Mutations in an antibody Fv modelled against a MoaD/ThiS family protein

The target is a MoaD/ThiS family protein from Candidatus Bathyarchaeota archaeon.

Target sequence: MMKITIKFYGIAYDKTGNREWRQELDEKTTIKLLLEKIVTKYPALGELVYGRDKKMLDYLAISINNRDILGLNGFNTVLHDGDMVFIMPPIGGG

Starting Fv, with VH and VL each numbered sequentially: VH: EVQLVQSGAEVKKPGESLNISCKASGYTFTDYLIAWVRQLPGKGLEWMGIIIPEDSFIRYSPSFQGQVTISADKSISTAYLQWRSLKASDSAVYYCARIDEDESKMDLWGRGTLVTVSS VL: QSVLTQPPSVSGAPGQRVTISCAGSSSNVGEDSDFYWYQQLPGTAPKLLIYGNDKRPSGVPDRFSGSKSGTSASLAITGLQAEDEADYYCQSADGSLGAASVFGTGTKVTVL

Structure prediction before any mutation:
């Protein structure tokens, strides 16, 4: 059992109404499985996570402890106890 | 009134440390991100990285990862850019800019901090 | 090599129209990425001109306009004035890096 903190920023925050969601998850939980749980809790995020063909989109930027999952194993990245997961739109102007 | 105030110009030698600052006033610091941008003499703008001060989320450009440290102190509405050991190639103007959460626009810029590193 | 390519310079006489291209590569700009434009007057900090491809912040004259086509963007300046002589930079997300960004190579506008 792992304790994970999820933070929502930008449109992800707009769609959830929550800045932070704390969860207890089974060991070996991946980002893919986490996103399924998030969309179940916050259905308004569904269109940002899944395309019309139900395939997962690369639209949202997802980071674990300040490391983007694109530099890890993508949606197959395994979570660990105490991880901080940030979910946000692309920061273009940054 | 709404502004980012950057610390003054710096003249340093190679190997010295440096911490430059960017203080926000006239708006709620924790509602925005802060970006750092480098401009080498006679060159264009380079995106260095961002911080979300409320959560201490930090993202660096690959070119700057491990070269500098970005940080913030929410209690004084200030962001920082830090070097452990300056190089002559760090001589540049460094800007901070705020980024709004919704549209990702850099709508407010500091005036820049000139850093000169020479023997 | 920069990932957003702009011409090094463009020029025009007062009252004319100039355009500045910003060409992205497939490795750094997605089809859905927004473009931003900045003006840097000599000796000053950059200033936001265009965000969200074609939107002007308050205080930016409507003679500045932006557009996007695929992974490329364009800034147009109509009614060119002496005070428009500056460097102009585009910016967009770096899709290969997630929450990261990149500036264009910059364009010097000269008013003849």
């Amino acid at each position: 059992m792992m304790k994970i903190t999820i933070k929502f920023y930008g449109i992800a925050y707009d769609k959830t109404g929550n800045r932070e969601w704390r969860q207890e998850l089974d060991e070996k939980t991946t980002i893919k499985l986490l996103l399924e749980k998030i969309v179940t809790k916050y259905p308004a995020l569904g269109e940002l996570v899944y395309g019309r063909d139900k395939k997962m989109l690369d639209y949202l930027a997802i980071s674990i402890n300040n490391r983007d999952i694109l530099g890890l194993n993508g949606f197959n990245t395994v979570l660990h106890d105490g991880d901080m997961v940030f979910i946000m739109p692309p920061i273009g102007g940054g | 009134e709404v502004q980012l105030v950057q610390s003054g110009a710096e003249v340093k030698k190679p190997g010295e440390s440096l911490n430059i600052s960017c203080k926000a006033s006239g708006y709620t610091f924790t509602d925005y991100l802060i970006a750092w941008v480098r401009q080498l003499p006679g060159k264009g703008l380079e995106w260095m990285g961002i911080i979300i001060p409320e959560d201490s989320f930090i993202r660096y450009s690959p070119s700057f990862q491990g070269q500098v440290t970005i940080s913030a102190d929410k209690s004084i509405s200030t962001a920082y850019l830090q070097w452990r050991s300056l190089k002559a190639s760090d001589s540049a103007v460094y800007y901070c800019a705020r980024i709004d959460e919704d549209e990702s626009k850099m709508d407010l810029w500091g005036r820049g901090t000139l850093v000169t590193v020479s023997s | 090599q920069s990932v957003l390519t702009q011409p090094p310079s463009v020029s025009g006489a007062p009252g004319q129209r100039v355009t500045i291209s910003c060409a992205g590569s497939s490795s750094n700009v997605g089809e859905d990425s927004d473009f931003y434009w900045y003006q840097q007057l000599p000796g000053t900090a950059p200033k936001l001109l265009i965000y969200g491809n074609d939107k002007r912040p308050s205080g930016v004259p409507d003679r500045f306009s932006g557009s996007k086509s695929g992974t490329s963007a364009s800034l147009a300046i109509t009614g060119l004035q002496a005070e428009d002589e500056a460097d102009y930079y585009c910016q967009s997300a770096d899709g290969s890096l997630g929450a990261a960004s990149v500036f264009g190579t910059g364009t010097k506008v000269t008013v003849l």

All structures and binding outcomes here are computed predictions, and none comes from an assay.

The first trial applies VH S104H and VL E31A to the starting design, the initial template. VH Ser104 forms a backbone-to-backbone hydrogen bond with target Gly93, while VL Glu31 has no steady contact. The pair is predicted to impair binding. No reliable pose emerges to explain why, and the template is kept.

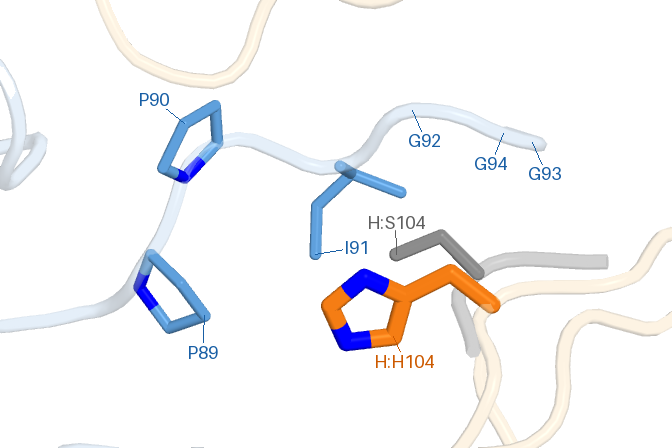
VH S104H beside target Pro89 to Gly94, with the old side chain in gray, the new one in orange and target residues in blue. Dashes in these pictures mark polar contacts in a single prediction; the text counts only contacts that most of the models share.

The next trial combines VH D55S/F57H/S104A with VL L97F. VH Asp55 forms a salt bridge with target Lys7 and lies against Phe86, and VH Phe57 rests on target Ser63, Phe86 and Met88. VH Ser104 bonds to target Gly93, and VL Leu97 grazes target Asp68 and Leu70. The calculation strongly disfavors the set. Its pose is uncertain, but losing a charge pair and a nonpolar ring together may weaken the hold on the target's strands.

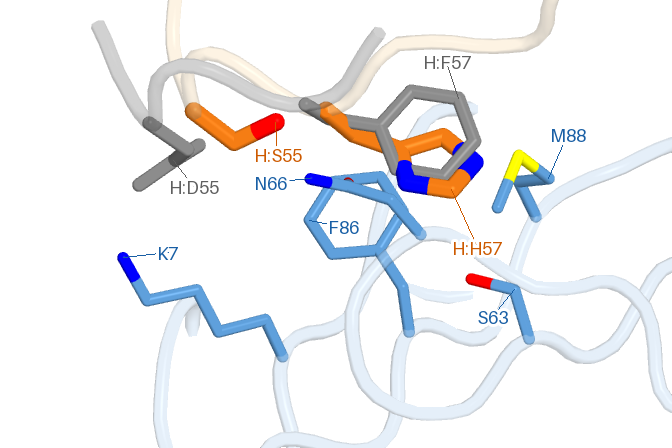
VH D55S/F57H with target Lys7, Ser63, Phe86 and Met88.

In VH L33I/R59H, the original leucine only brushes target Ile91, while the arginine hydrogen-bonds to target Ser63 and forms a salt bridge with Asp68. Predicted binding is essentially unchanged, so the template stays. VH Ile33 and VH Ile99 now pack against target Ile91, VH His59 hydrogen-bonds to target Asp68, and VL Ala93 gains a backbone bond to target Gly93. Either the salt bridge matters little or these gains offset its loss.

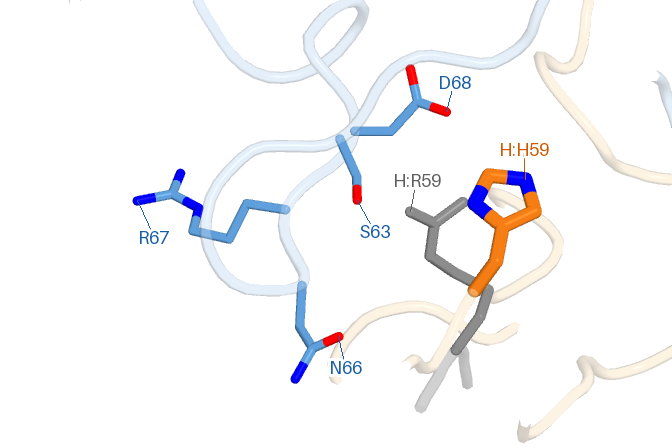
VH R59H with target Ser63, Asn66 and Asp68.

VH R59S/S104L replaces the same arginine along with the serine bonded to target Gly93. This pair is disfavored by the calculation. Without a dependable pose, the cost cannot be traced to either the shorter side chain at VH 59 or the bulkier one at VH 104.

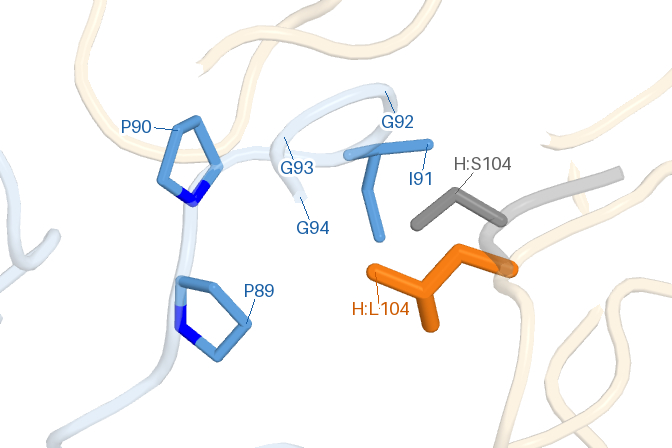
VH S104L beside target Pro89 to Gly94.

VH F57V and VL S96R change the ring resting on target Ser63, Phe86 and Met88 and a serine at the edge of target Leu70. Together they are predicted to impair binding. The pose is unresolved, though valine is plausibly too short to cover the nonpolar patch as phenylalanine does.

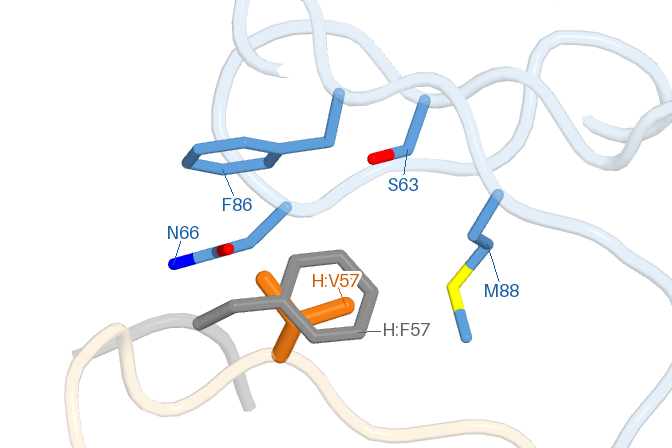
VH F57V with target Ser63, Phe86 and Met88.

VH I99A and VL Q91R alter two residues at the target's C-terminal tail. VH Ile99 lies against target Gly94, and VL Gln91 packs on target Gly93 and hydrogen-bonds to its backbone. Binding is predicted to be greatly impaired. No trustworthy pose is available, but removing nonpolar bulk while adding a long, charged side chain may spoil the space that receives the tail.

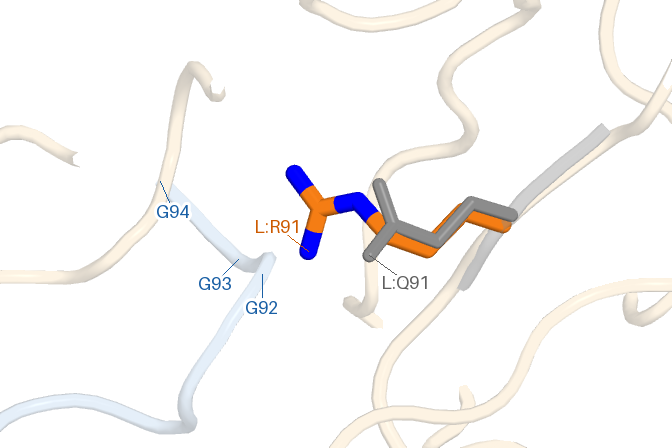
VL Q91R with target Gly92, Gly93 and Gly94.

The next trial pairs VH D102H with VL E31A. VH Asp102 sits close to the like charge of target Asp14, and VL Glu31 has no steady partner. The calculation favors the pair, which becomes the template. VH His102 packs against target Tyr13 and hydrogen-bonds to Asp14, although VH Glu101 loses its packing on target Tyr9. VL Ala31 also lacks a steady contact, so replacing repulsion with a hydrogen bond is the likelier explanation, though neither mutation is tested alone.

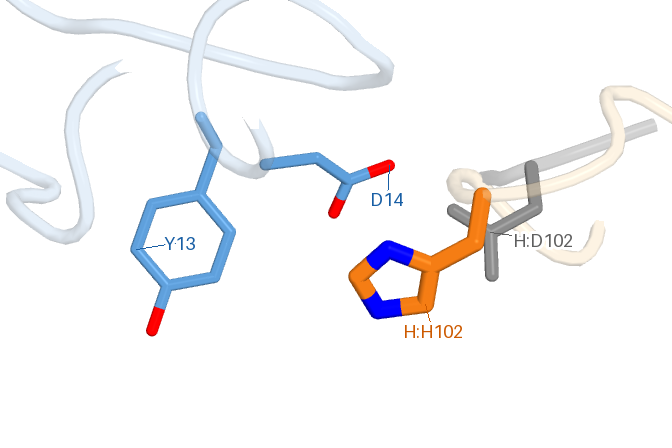
VH D102H with target Tyr13 and Asp14.

VH R59K is then combined with VL S101Y. In this template, VH Arg59 hydrogen-bonds to target Ser63 and the Asn66 backbone and lies against Asp68, while VL Ser101 bonds to the backbone of target Gly92. The combination is predicted to impair binding. In a shifted pose, VH Lys59 makes only a salt bridge with target Asp68, and VL Tyr101 packs on target Ile91 and Gly92. VL Ala99 and VH Ile50 gain packing, but neither VL Tyr101 nor VL Gln91 retains a hydrogen bond to target Gly92. The lost bonds may outweigh the added bulk.

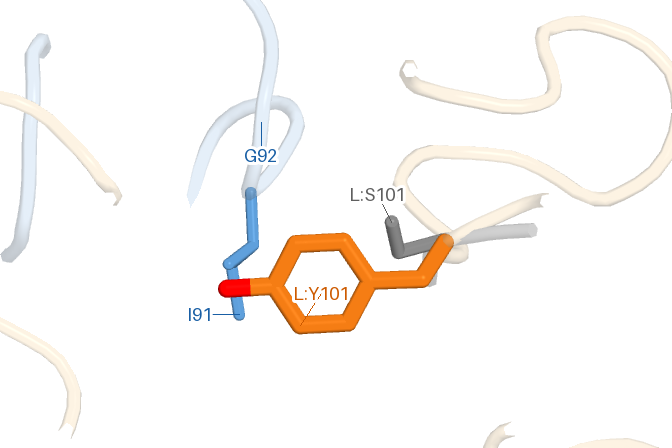
VL S101Y with target Ile91 and Gly92, the old binder laid onto the new pose.

VH L33Y/S56D/R59E comes with VL D32G. In the template, VH Leu33 packs on target Ile91, VH Ser56 grazes target Asn66, VH Arg59 contacts target Ser63, Asn66 and Asp68, and VL Asp32 rests on target Tyr59. The set is predicted to improve binding and is carried forward. The pose shifts, with VH Tyr33 spanning target Tyr9, Met88 and Ile91 and the VH Asp56 backbone bonding to target Asn66. VH Trp47 and VH Ile50 close on target Ile91, and VH Ile52 reaches target Met88. VL Gly32 only skims target Gly94, and VH His102 leaves target Tyr13. Broader nonpolar packing probably outweighs the like charges of VH Glu59 and target Asp68, but no single mutation can be credited.

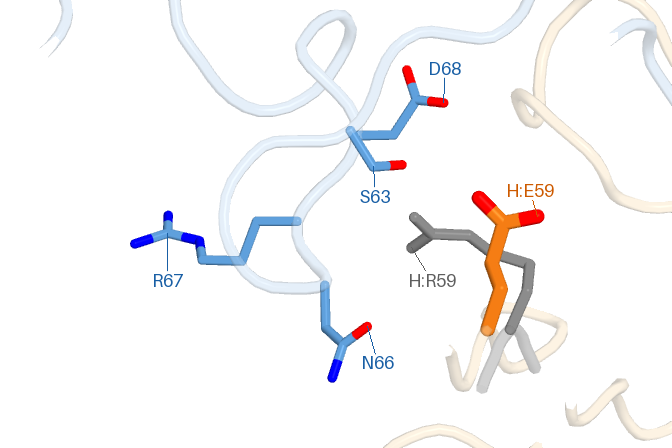
VH R59E with target Ser63, Asn66 and Asp68.

VH S104H is next paired with VL A100N. VH Ser104 now makes only glancing contact with target Pro90, Ile91 and Gly92, as VL Ala100 does with target Ile91. The pair is favored by the calculation and becomes the template. VH His104 packs against target Pro89 and Ile91 and hydrogen-bonds to the Gly92 backbone, while VL Asn100 stays peripheral. The same histidine was part of a disfavored pair in the first trial, so its value may depend on the shifted pose or the accompanying mutations.

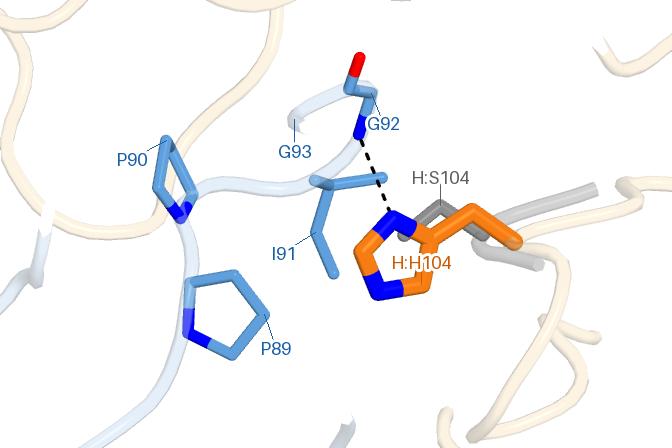
VH S104H beside target Pro89 to Gly93.

Another trial combines VH E54D with VL G32L/D34S/Y36N. VH Glu54 grazes target Tyr9, and VL Gly32 grazes target Gly93 and Gly94. VL Asp34 shares a backbone bond with target Gly92, against which VL Tyr36 packs. The calculation disfavors these mutations. VL Leu32 reaches target Tyr59, VL Ser34 adds a second bond to target Gly92, and VL Ala93 bonds to target Ile91, but VH Asp54 and VL Asn36 have no steady contacts. The added bonds may not make up for losing the ring beside the tail.

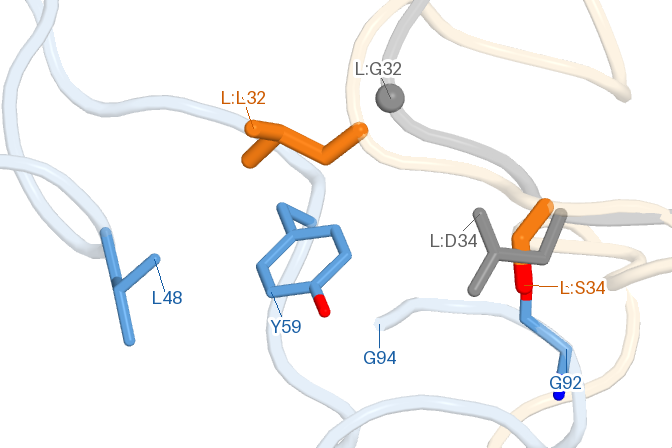
VL G32L/D34S with target Tyr59, Gly92 and Gly94.

VL S33R/Y36I replaces a serine lightly touching target Gly92 and Gly93 and the tyrosine lying on target Gly92. The calculation is indifferent, and the template is retained. VL Ile36 makes little contact, but VL Arg33 packs on target Tyr59. VH Glu59 gains a bond to target Ser63, VH His102 returns to target Tyr13, and VH His104 trades packing on target Pro89 for Gly92. The tyrosine thus seems replaceable when other contacts compensate.

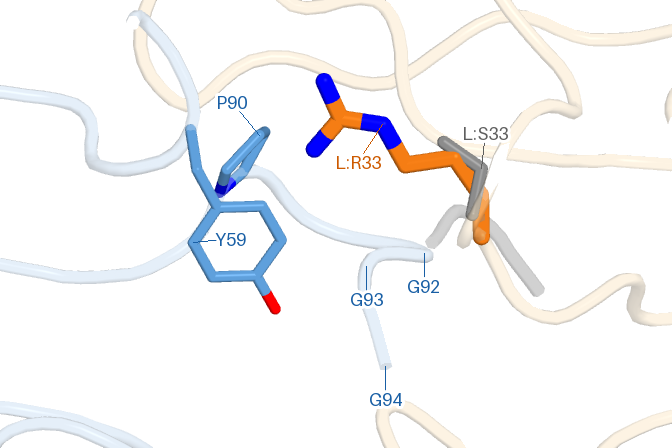
VL S33R with target Tyr59, Gly92 and Gly93.

VH I52F/D56Y changes an isoleucine packed between target Tyr9 and Met88 and an aspartate whose backbone bonds to target Asn66. A large impairment of binding is predicted. VH Phe52 keeps only target Tyr9, VH Tyr56 loses the backbone bond, and VH Tyr33 loses contact with target Tyr9. The two new rings probably disturb a closely fitted CDR-H2 and its neighbor.

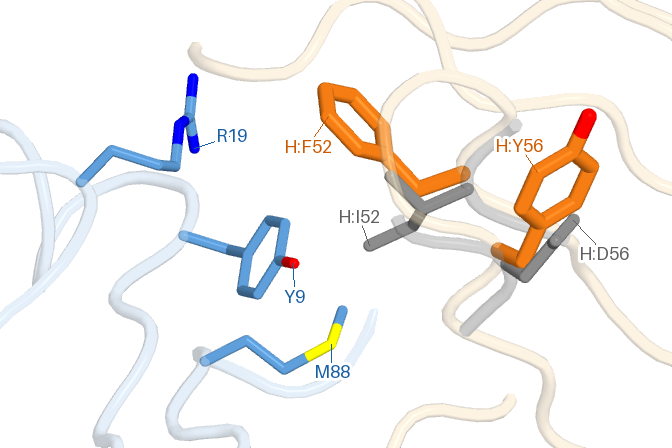
VH I52F/D56Y with target Tyr9, Arg19 and Met88.

VH D55S/H102T is tried with VL S96E/G98R. VH Asp55 contacts target Lys7, Tyr9 and Phe86, including the salt bridge to Lys7, and VH His102 hydrogen-bonds to target Asp14. VL Ser96 and VL Gly98 lie loosely near target Leu70. The set is disfavored by the calculation. VL Arg98 gains extensive contacts, including a salt bridge with target Asp58 and bonds to the backbone from Asp58 to Leu60, while VL Glu96 stays peripheral. VH Ser55 loses the salt bridge, which VH Glu54 takes over, and VH Thr102 has no steady partner. VH Asp56 and VH Ile99 also lose their contacts with target Asn66 and Ile91, respectively. The established contacts appear to be worth more than the new ones.

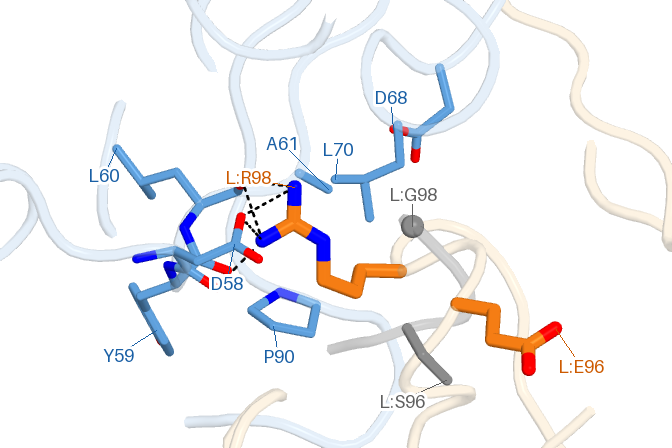
VL S96E/G98R with target Asp58, Tyr59, Leu60 and Leu70.

VH E101L/H102N replaces two neighbors in CDR-H3. VH Glu101 forms a salt bridge with target Arg19 and a hydrogen bond to the Gly10 backbone, while VH His102 bonds to target Asp14. The pair is predicted to impair binding severely. No reliable pose results, but leucine can make neither of the glutamate's polar interactions, and asparagine may not stand in for histidine.

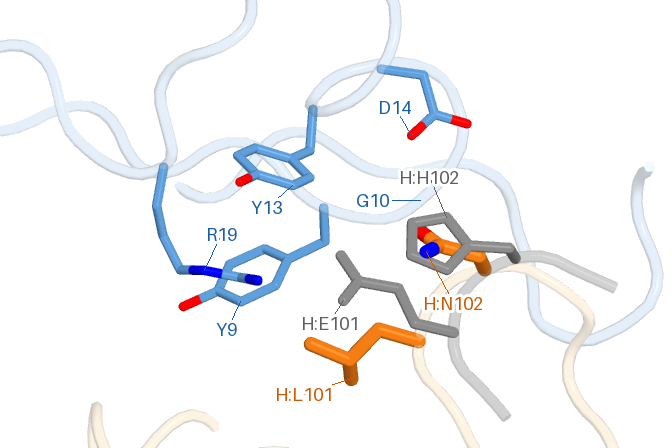
VH E101L/H102N with target Gly10, Asp14 and Arg19.

The best design is the template from the tenth trial, carrying VH L33Y/S56D/R59E/D102H/S104H and VL E31A/D32G/A100N. Its interface is confidently modelled, and it is predicted to bind far better than the starting Fv.

Final Fv: VH: EVQLVQSGAEVKKPGESLNISCKASGYTFTDYYIAWVRQLPGKGLEWMGIIIPEDDFIEYSPSFQGQVTISADKSISTAYLQWRSLKASDSAVYYCARIDEHEHKMDLWGRGTLVTVSS VL: QSVLTQPPSVSGAPGQRVTISCAGSSSNVGAGSDFYWYQQLPGTAPKLLIYGNDKRPSGVPDRFSGSKSGTSASLAITGLQAEDEADYYCQSADGSLGANSVFGTGTKVTVL

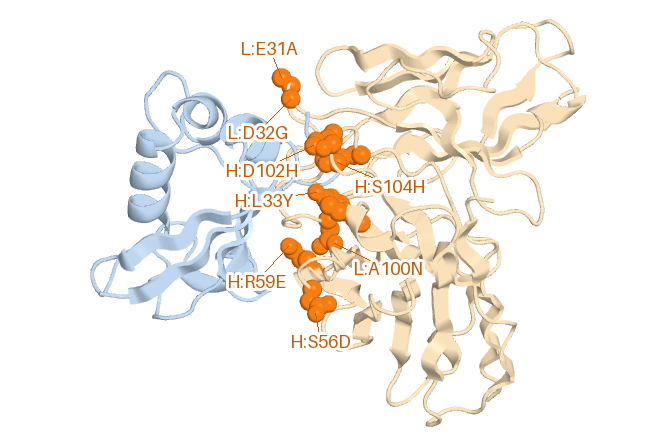
The final complex, with the target in pale blue, the binder in pale orange and side chains that differ from the start as orange spheres.

The predictions favor a nonpolar core over target Tyr9, Phe86, Met88 and Ile91, built from aromatic residues at VH 33, 47 and 57 and isoleucines at VH 50, 52 and 99. At its rim, they favor acids at VH 55 and 101 for target Lys7 and Arg19, histidine at VH 102 for target Asp14, and backbone bonds from VH 56 and 58 to target Asn66. The glycine-rich tail offers mainly backbone, met by hydrogen bonds from VH His104, VL Asp34, VL Ala99 and VL Ser101, with VL Tyr36 and VL Ala93 packed alongside. A positive charge at VH 59 is not required.

Since every trial combines mutations, the cautions are inferences. The predictions argue against an acid facing target Asp14, smaller residues at VH 57 or 99, loss of the acids at VH 55 or 101, new rings at VH 52 and 56, and bulky replacements at VL 91 or 101. They also favor preserving established contacts over trading them for new ones at the edge of the site.